Substitutions in a minibinder against an actinomycete PAS domain

The target was a PAS sensor domain-containing protein from Actinomycetes, possibly a single domain of it. The site comprised a helical face and neighbouring strand and loop residues. All structures and binding outcomes came from computational prediction, not measurement.

Target sequence: MNRTIAEAALDSAEDAIITVDTTGHITSWNPAAQTVFGHSADEAIGQTLALIIPAEHRARHMAGFHHAMDSGNLTHEGRPARVIGTKADGAHIDLEMTLGVIDGENDAPSGVVAVLRRGATEPISFVP

Starting 84-residue binder: SAEERRERIRELARRLAEDPEMRASMLAMKALVEAGEPEGSEAFERADRAIERLVRAELRRNGMDDDDAAWTLMFALFSIFFHQ

Computed backbone of the complex, before any changes:
């Protein structure tokens, strides 16, 4: 089977790339997402983002998600946000995340793409 | 069915959105997000804990306290406050 350019890019990316639909369900999960979170694509697709978000951080992630859907942009557009993810083994992982809105028909959103990478040695978003 | 359960939870969200403590917490969270407050701040932590506590308490009162219900209730609440 021939891979498309998009598939090759997703498969080759070092960053986790996850898409979710307008109801918050995971619609794609690249190989880097499996490396980062420990869930296979088969396990993750169809689940909600609760799969990878610590319970105590759900409100802030949902607020960010709904803000992005409502405004069409990330809070701090173009800037990474620091987030804590939950891996399949229950461990927490410190990540930087960039969100983008996925356009649907008639410029209505069809979902959100999250690009995630492991945080640096020190979290950057510790703002005084 | 699962969809009927989720619709019942969305109705709970509409009622819970009228609760003064829930409103205060949701509006605080909305303001933090719109202002671009860094996600590690104590203000974010306070809003997170308050919303989670209120959501779980409401679900327990209705015999539905599990992760799917919590996700659904929270999702519906944020839809209400951000869609307005």
């Amino acid at each position: 089977m021939n891979r498309t350019i998009a598939e090759a890019a997703l498969d080759s990316a070092e960053d986790a790339i996850i898409t979710v639909d307008t109801t918050g369900h995971i619609t794609s999960w690249n190989p880097a997402a499996q490396t980062v979170f420990g869930h296979s694509a088969d396990e993750a697709i169809g689940q909600t983002l609760a799969l990878i978000i610590p319970a105590e951080h759900r409100a802030r992630h949902m607020a960010g998600f709904h803000h992005a859907m409502d405004s069409g942009n990330l809070t701090h557009e173009g800037r990474p946000a620091r987030v804590i993810g939950t891996k399949a083994d229950g461990a927490h992982i410190d990540l930087e995340m960039t969100l983008g809105v996925i356009d649907g028909e008639n410029d209505a959103p069809s979902g959100v793409v999250a690009v995630l990478r492991r945080g640096a040695t020190e979290p950057i978003s510790f703002v005084p | 069915s699962a969809e009927e359960r989720r619709e019942r939870i969305r109705e709970l969200a509409r009622r819970l959105a009228e609760d003064p403590e829930m409103r205060a917490s949701m509006l605080a969270m909305k303001a933090l997000v719109e202002a671009g407050e860094p996600e590690g701040s104590e203000a974010f932590e306070r809003a997170d804990r308050a919303i989670e506590r209120l959501v779980r308490a409401e679900l327990r009162r209705n015999g539905m306290d599990d992760d799917d219900a919590a996700w659904t209730l929270m999702f519906a609440l944020f839809s209400i406050f951000f869609h307005q």

Initially, binder helices 2 and 3 lay against target A59, R60 and A63, while helix 4 presented W71, M74, F75 and F78 around target M62. Each round introduced substitutions into the incumbent, the best binder so far.

Round 1 combined D48N, M74Q, F75N and S79G, which, per the model, probably impaired recognition of the target. No reliable pose emerged. Binder D48 had formed a salt bridge with target R60, S79 had hydrogen-bonded to target H66, and M74 and F75 had covered target M62. Losing charge and nonpolar surface together may have been too costly.

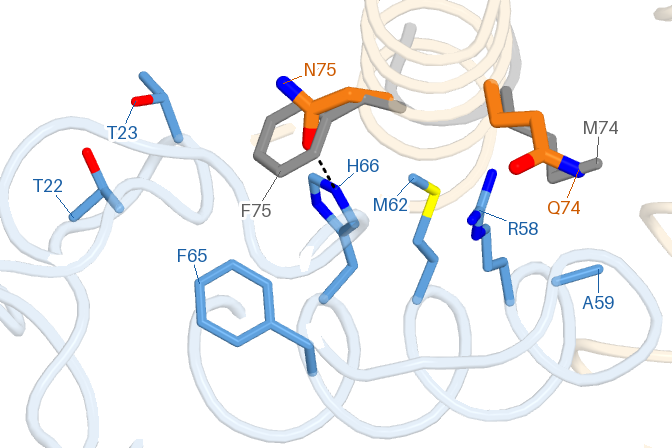
F75N and M74Q near target R58, M62, F65 and H66, with old side chains gray, new ones orange and target residues blue. Dashes in these pictures mark polar contacts in a single prediction; the discussion ignores those that don't recur across predictions.

In round 2, the E3A, E39M, F75H and F81V variant looked like neither a better nor a worse predicted binder than the incumbent. Binder positions 3 and 81 made no lasting contact. M39 settled against target R60, and H75 kept most of the phenylalanine's packing while hydrogen-bonding to target T22 and H66. Binder S79 lost its bond to H66, so gains and losses may have cancelled.

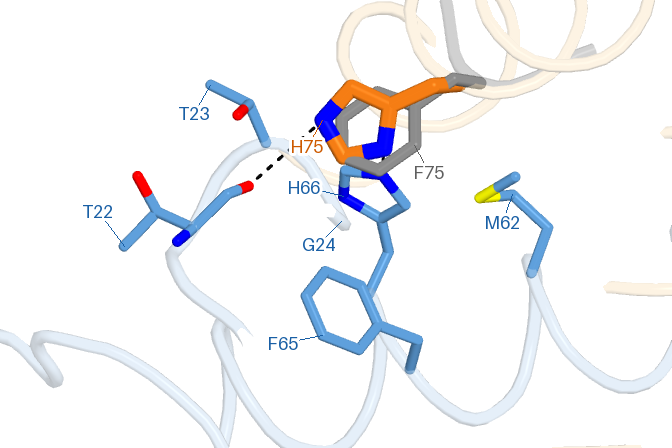
F75H near target T22, T23, M62, F65 and H66.

In round 3, the predicted effect of E39I on binding was positive. The glutamate had only grazed the target, whereas the isoleucine lay against target R60 and hydrogen-bonded to it through the backbone. Binder W71 also reached target R58. A nonpolar side chain plausibly suited the arginine's aliphatic stem, although M39 had made similar contacts without a net gain. E39I was carried forward.

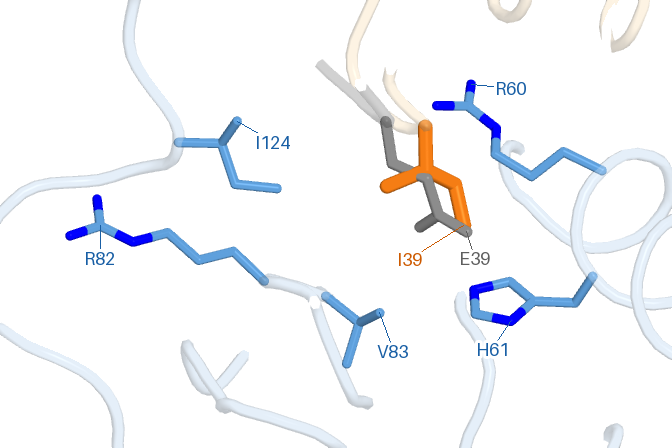
E39I near target R60, H61, R82 and V83.

Round 4 introduced G40F, E45Q, D48A and F75Y, which, per the model, probably impaired recognition severely. The complex could not be placed with confidence. Binder G40 and E45 had been peripheral, but D48 had held target R60 by a salt bridge and bonded to the backbone of target A59 and R60. An alanine side chain can do neither, though its share of the loss was not isolated.

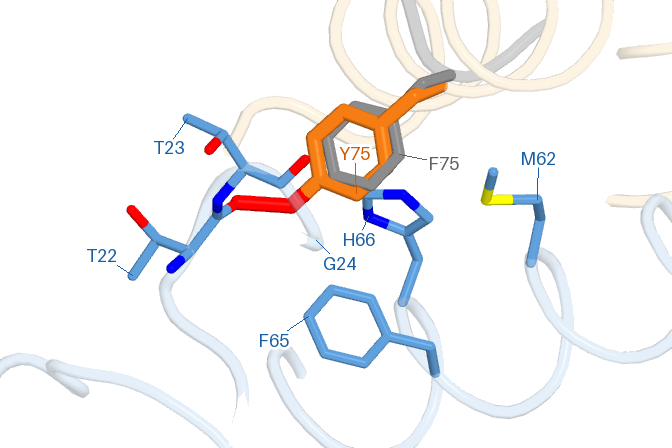
F75Y near target T23, G24, M62, F65 and H66.

In round 5, the I51T variant looked like a far worse predicted binder than the incumbent. Binder I51 had rested on target A59, and the smaller, polar threonine gave no dependable pose. So modest a contact hardly explained the loss; the isoleucine may also have supported the binder's fold.

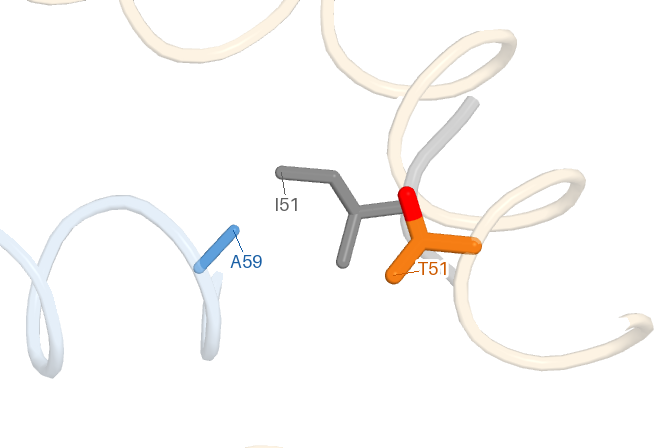
I51T beside target A59.

In round 6, the predicted effect of V33I, F44W, W71Y and F75M on binding was positive, and the pose shifted. Binder Y71 retained the tryptophan's packing on target T48, L49, A50 and M62, left R58, reached G24 and hydrogen-bonded to H61. M75 still covered target T23, M62, F65 and H66, adding a backbone bond to H66. I33 kept target A63 but not H67, and W44 stayed on R60. Binder R6 gained a salt bridge with target D21 and contact with H25. Slimmer side chains at 71 and 75 may have let helix 4 reseat, but no substitution could be credited alone. All four were retained.

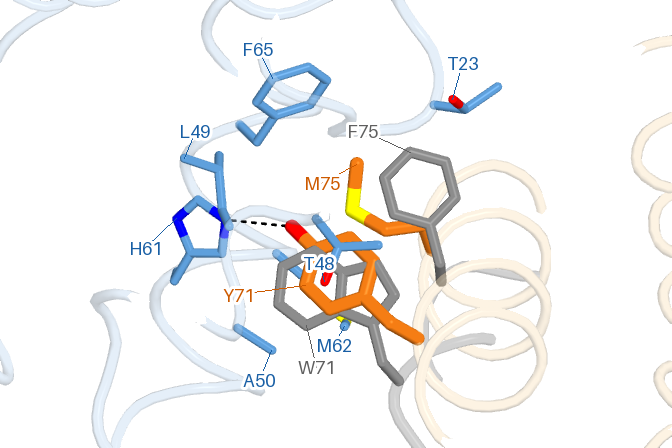
W71Y and F75M near target T48, L49, A50, H61, M62 and F65.

Round 7 tested T72E, which, per the model, probably impaired recognition. The glutamate pressed on target H25, which the threonine had only brushed. Binder D68 moved its hydrogen bond from H25 to target T48, and binder D48 lost the salt bridge it by then made with target R58. The added acid may have displaced its like-charged neighbour D68.

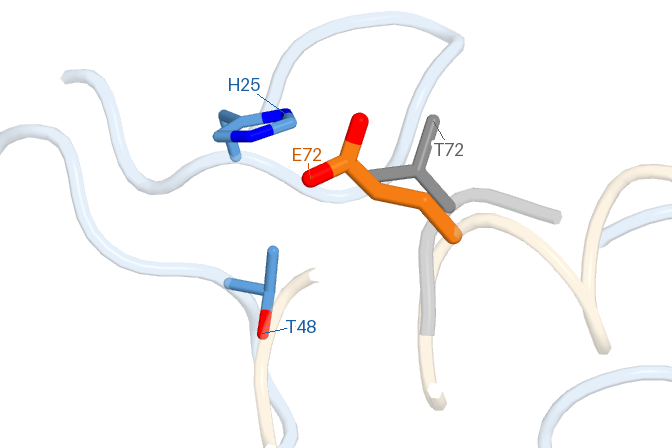
T72E near target H25 and T48.

In round 8, the M29K, I39L, Y71R and F82E variant looked much worse than the incumbent in predicted binding, and its pose was uncertain. Binder M29 and F82 had covered target A59 and A63, and Y71 the patch around target L49. Charges were probably poor partners for these nonpolar surfaces.

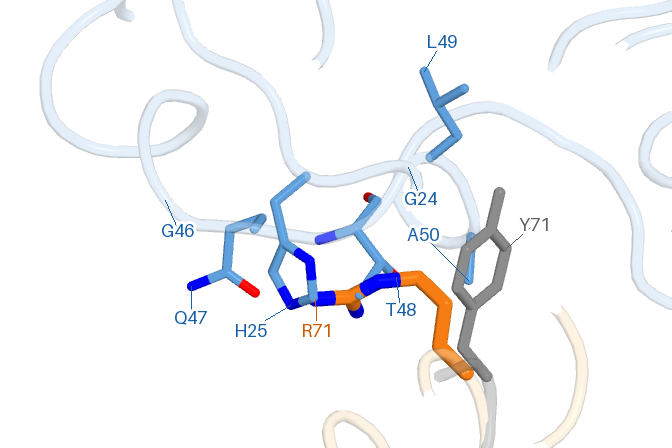
Y71R near target G24, T48, L49 and A50, with the variant laid onto the incumbent's pose.

In round 9, the predicted effect of Y71L and T72Y on binding was strongly negative, with no reliable pose. Leucine could not reproduce the hydrogen bond from binder Y71 to target H61, and a tyrosine at 72 may have crowded target H25. Either could have been responsible.

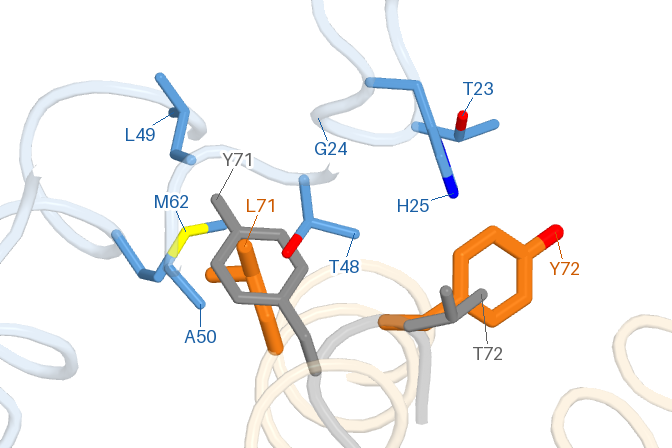
Y71L and T72Y near target H25, T48, L49, A50 and M62.

Round 10 paired I33V with M75H, which, per the model, probably impaired recognition greatly. Binder V33 regained target H67, and H75 bonded to the backbone of target T22. However, the pose shifted and binder R6 left target D21 and H25. Both residues had been tolerated in round 2, suggesting that their fit depended on the surrounding interface.

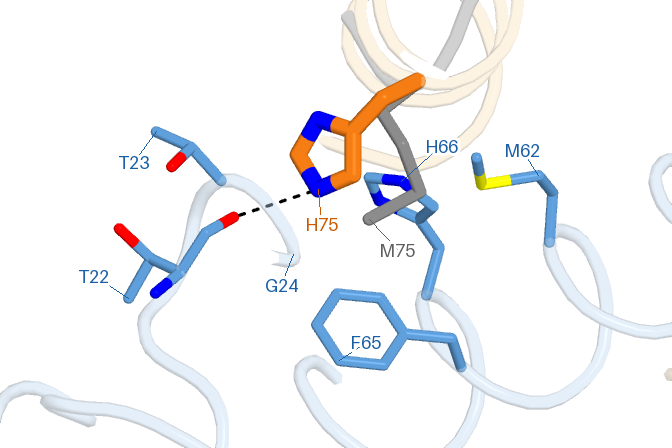
M75H near target T22, T23, M62, F65 and H66.

In round 11, the E52P variant looked like a far worse predicted binder than the incumbent. Binder E52 had formed a salt bridge with target R58, whereas the proline made no stable contact. The pose moved, breaking the pairing of binder R6 with target D21. Besides removing a charge, proline probably distorted helix 3.

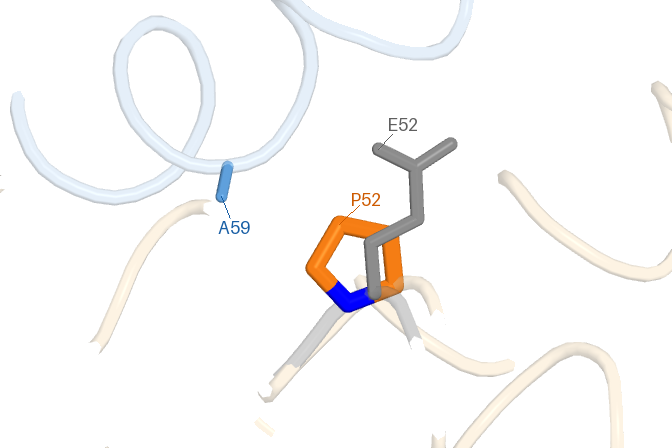
E52P near target A59, with the incumbent laid onto the new pose.

In round 12, the predicted effect of I39T, E52S, M74I and F82R on binding was strongly negative. No convincing complex formed. The set removed the acid at 52 facing target R58, altered packing on target R60 and M62, and put a charge where binder F82 had covered target A63. These possible costs could not be separated.

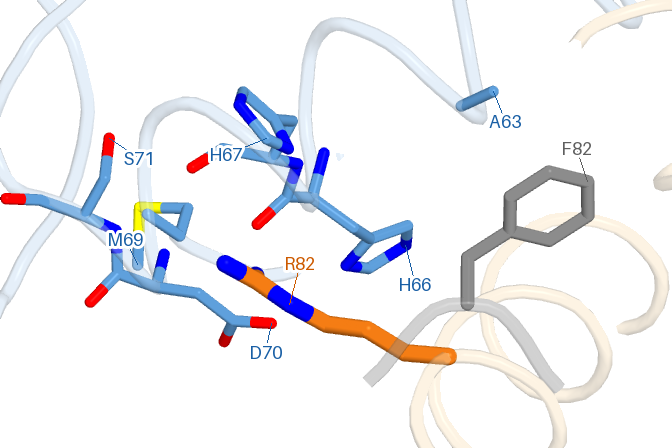
F82R near target A63, H66, H67 and D70, with the variant laid onto the incumbent's pose.

Round 13 introduced I39V, Y71M, M74F and H83S, which, per the model, probably impaired recognition severely. The pose was unresolved. Methionine lacked the hydroxyl that binder Y71 offered target H61, and a rigid ring at 74 may have fitted poorly against target R58 and M62. Binder H83, which had bonded to target D70, was also gone.

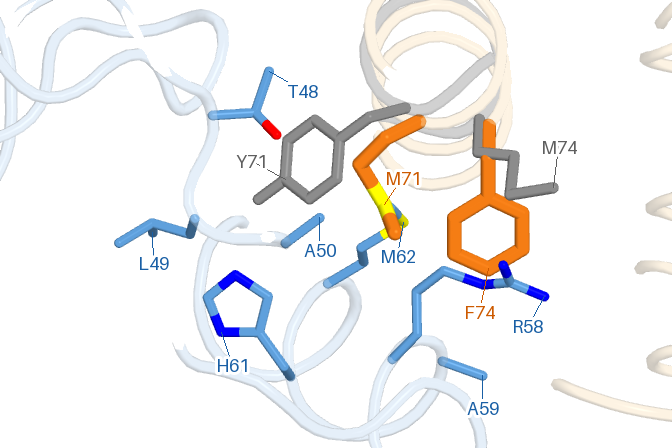
Y71M and M74F near target L49, R58, H61 and M62, with the variant laid onto the incumbent's pose.

In round 14, the I39A and M75Y variant looked much worse than the incumbent in predicted binding. Binder I39 had spanned target E56, H57 and R60, but alanine scarcely reached R60. Y75 bonded to the backbone of target T22 and lost T23. The pose shifted, and the salt bridges from binder R6 and D48 broke. Both lost packing and added bulk may have contributed.

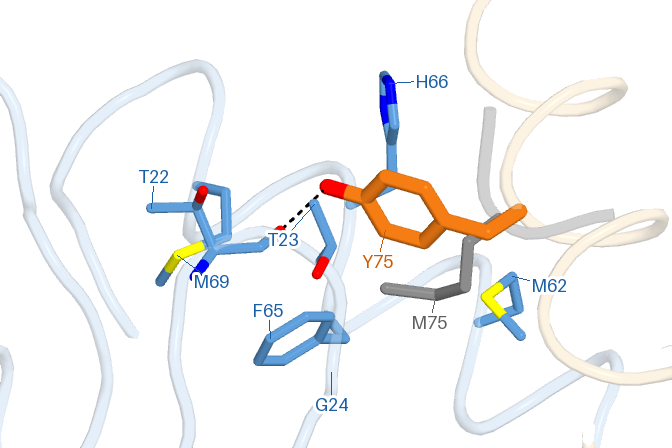
M75Y near target T22, T23, M62, F65 and H66.

In round 15, the predicted effect of D68Y, M74L, F82W and Q84E on binding was strongly negative, and no pose was trustworthy. Binder D68 had hydrogen-bonded to target H25, and Q84 to target D70 through the backbone. A glutamate at 84 may have repelled D70, while the other substitutions reshaped surfaces facing target H25, M62 and A63.

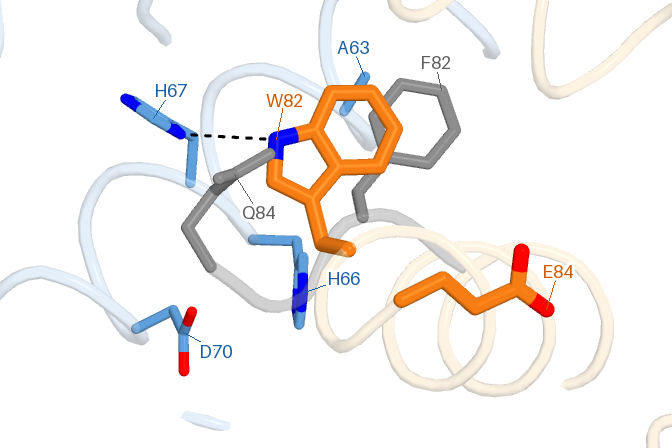
F82W and Q84E near target A63, H66, H67 and D70.

Round 16 paired I39Y with M75W, which, per the model, probably impaired recognition. Binder Y39 kept target R60 and reached V83 but gave up E56 and H57. W75 retained the methionine's packing partners and added target G24. Binder R6 and D48 again lost their salt bridges as the pose moved, suggesting that the larger rings were accommodated at a cost elsewhere.

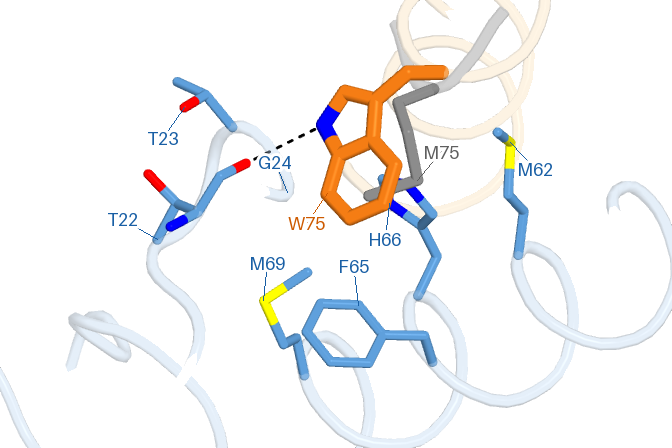
M75W near target T23, G24, M62, F65 and H66.

In round 17, the S79E variant looked like a worse predicted binder than the incumbent. Both side chains lay against target H66, but binder D48 lost its salt bridge with target R58. The local contacts did not explain that distant change.

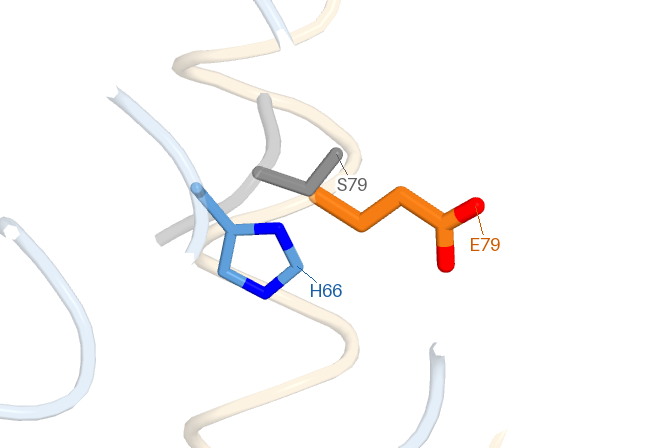
S79E beside target H66.

In round 18, the predicted effect of M29R, I39Y, M75Y and Q84R on binding was strongly negative, leaving no credible pose. Arginine placed a charge where binder M29 had touched target A59, and the tyrosines enlarged side chains facing target R60 and M62. Poor fit at any of these positions could have contributed.

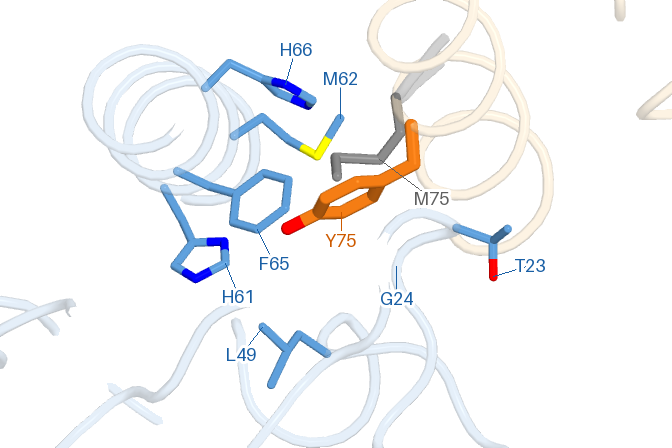
M75Y near target T23, H61, M62, F65 and H66.

Round 19 combined E58I and S79G, which, per the model, probably enhanced recognition. Binder position 58 made no persistent contact before or after. G79 exchanged the serine's packing on target H66 for a backbone hydrogen bond, while binder H83 lost its bond to target D70. Glycine may have allowed a closer approach, but it had also appeared in the unfavorable round 1 set, and an indirect benefit from I58 remained possible. Both were retained.

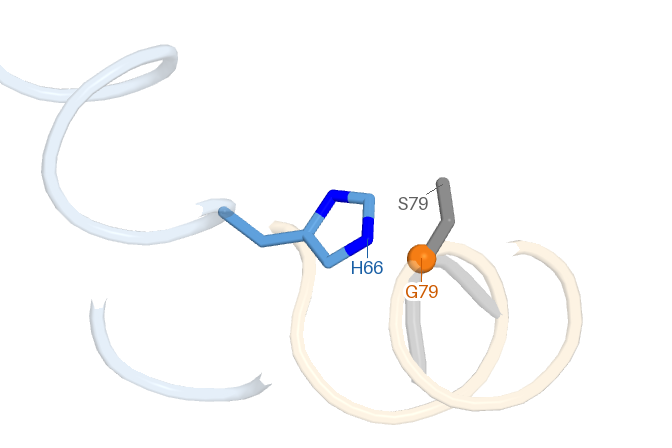
S79G beside target H66.

The best design carried V33I, E39I, F44W, E58I, W71Y, F75M and S79G. It was predicted to bind far better than the start, with a confidently modelled interface.

Final sequence: SAEERRERIRELARRLAEDPEMRASMLAMKALIEAGEPIGSEAWERADRAIERLVRAILRRNGMDDDDAAYTLMMALFGIFFHQ

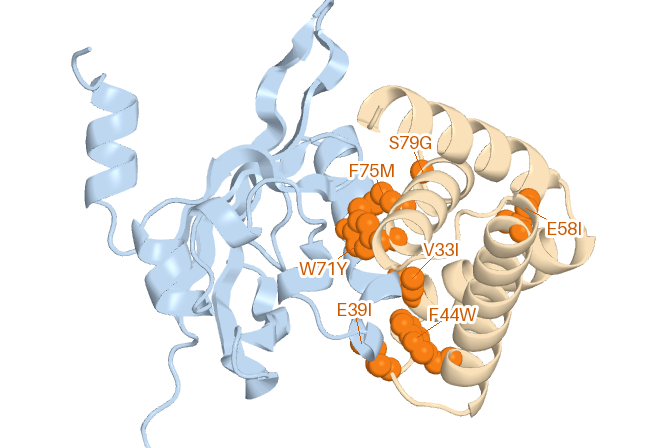
The final complex, with the target pale blue, the binder pale orange and side chains differing from the start as orange spheres.

Overall, the predictions favored a largely nonpolar helix 4 around target M62: tyrosine at binder 71, reaching target L49 and H61, methionines at 74 and 75, and phenylalanines at 78 and 82 over target A63. A small residue at 79 appeared to suit target H66. Binder I39 and W44 covered target R60, and M29 and I33 covered A59. Polar contacts framed this core, with binder D48 and E52 pairing with target R58, R6 with D21, D68 with H25 and Q84 with D70.

The predictions disfavored threonine at binder 51, proline at 52 and glutamate at 72 or 79, each tested alone. Less certainly, because they came in combinations, they disfavored charges on the nonpolar face, removing the acid at 48, replacing Y71 or I39, and returning to a ring at 75 once methionine was in place.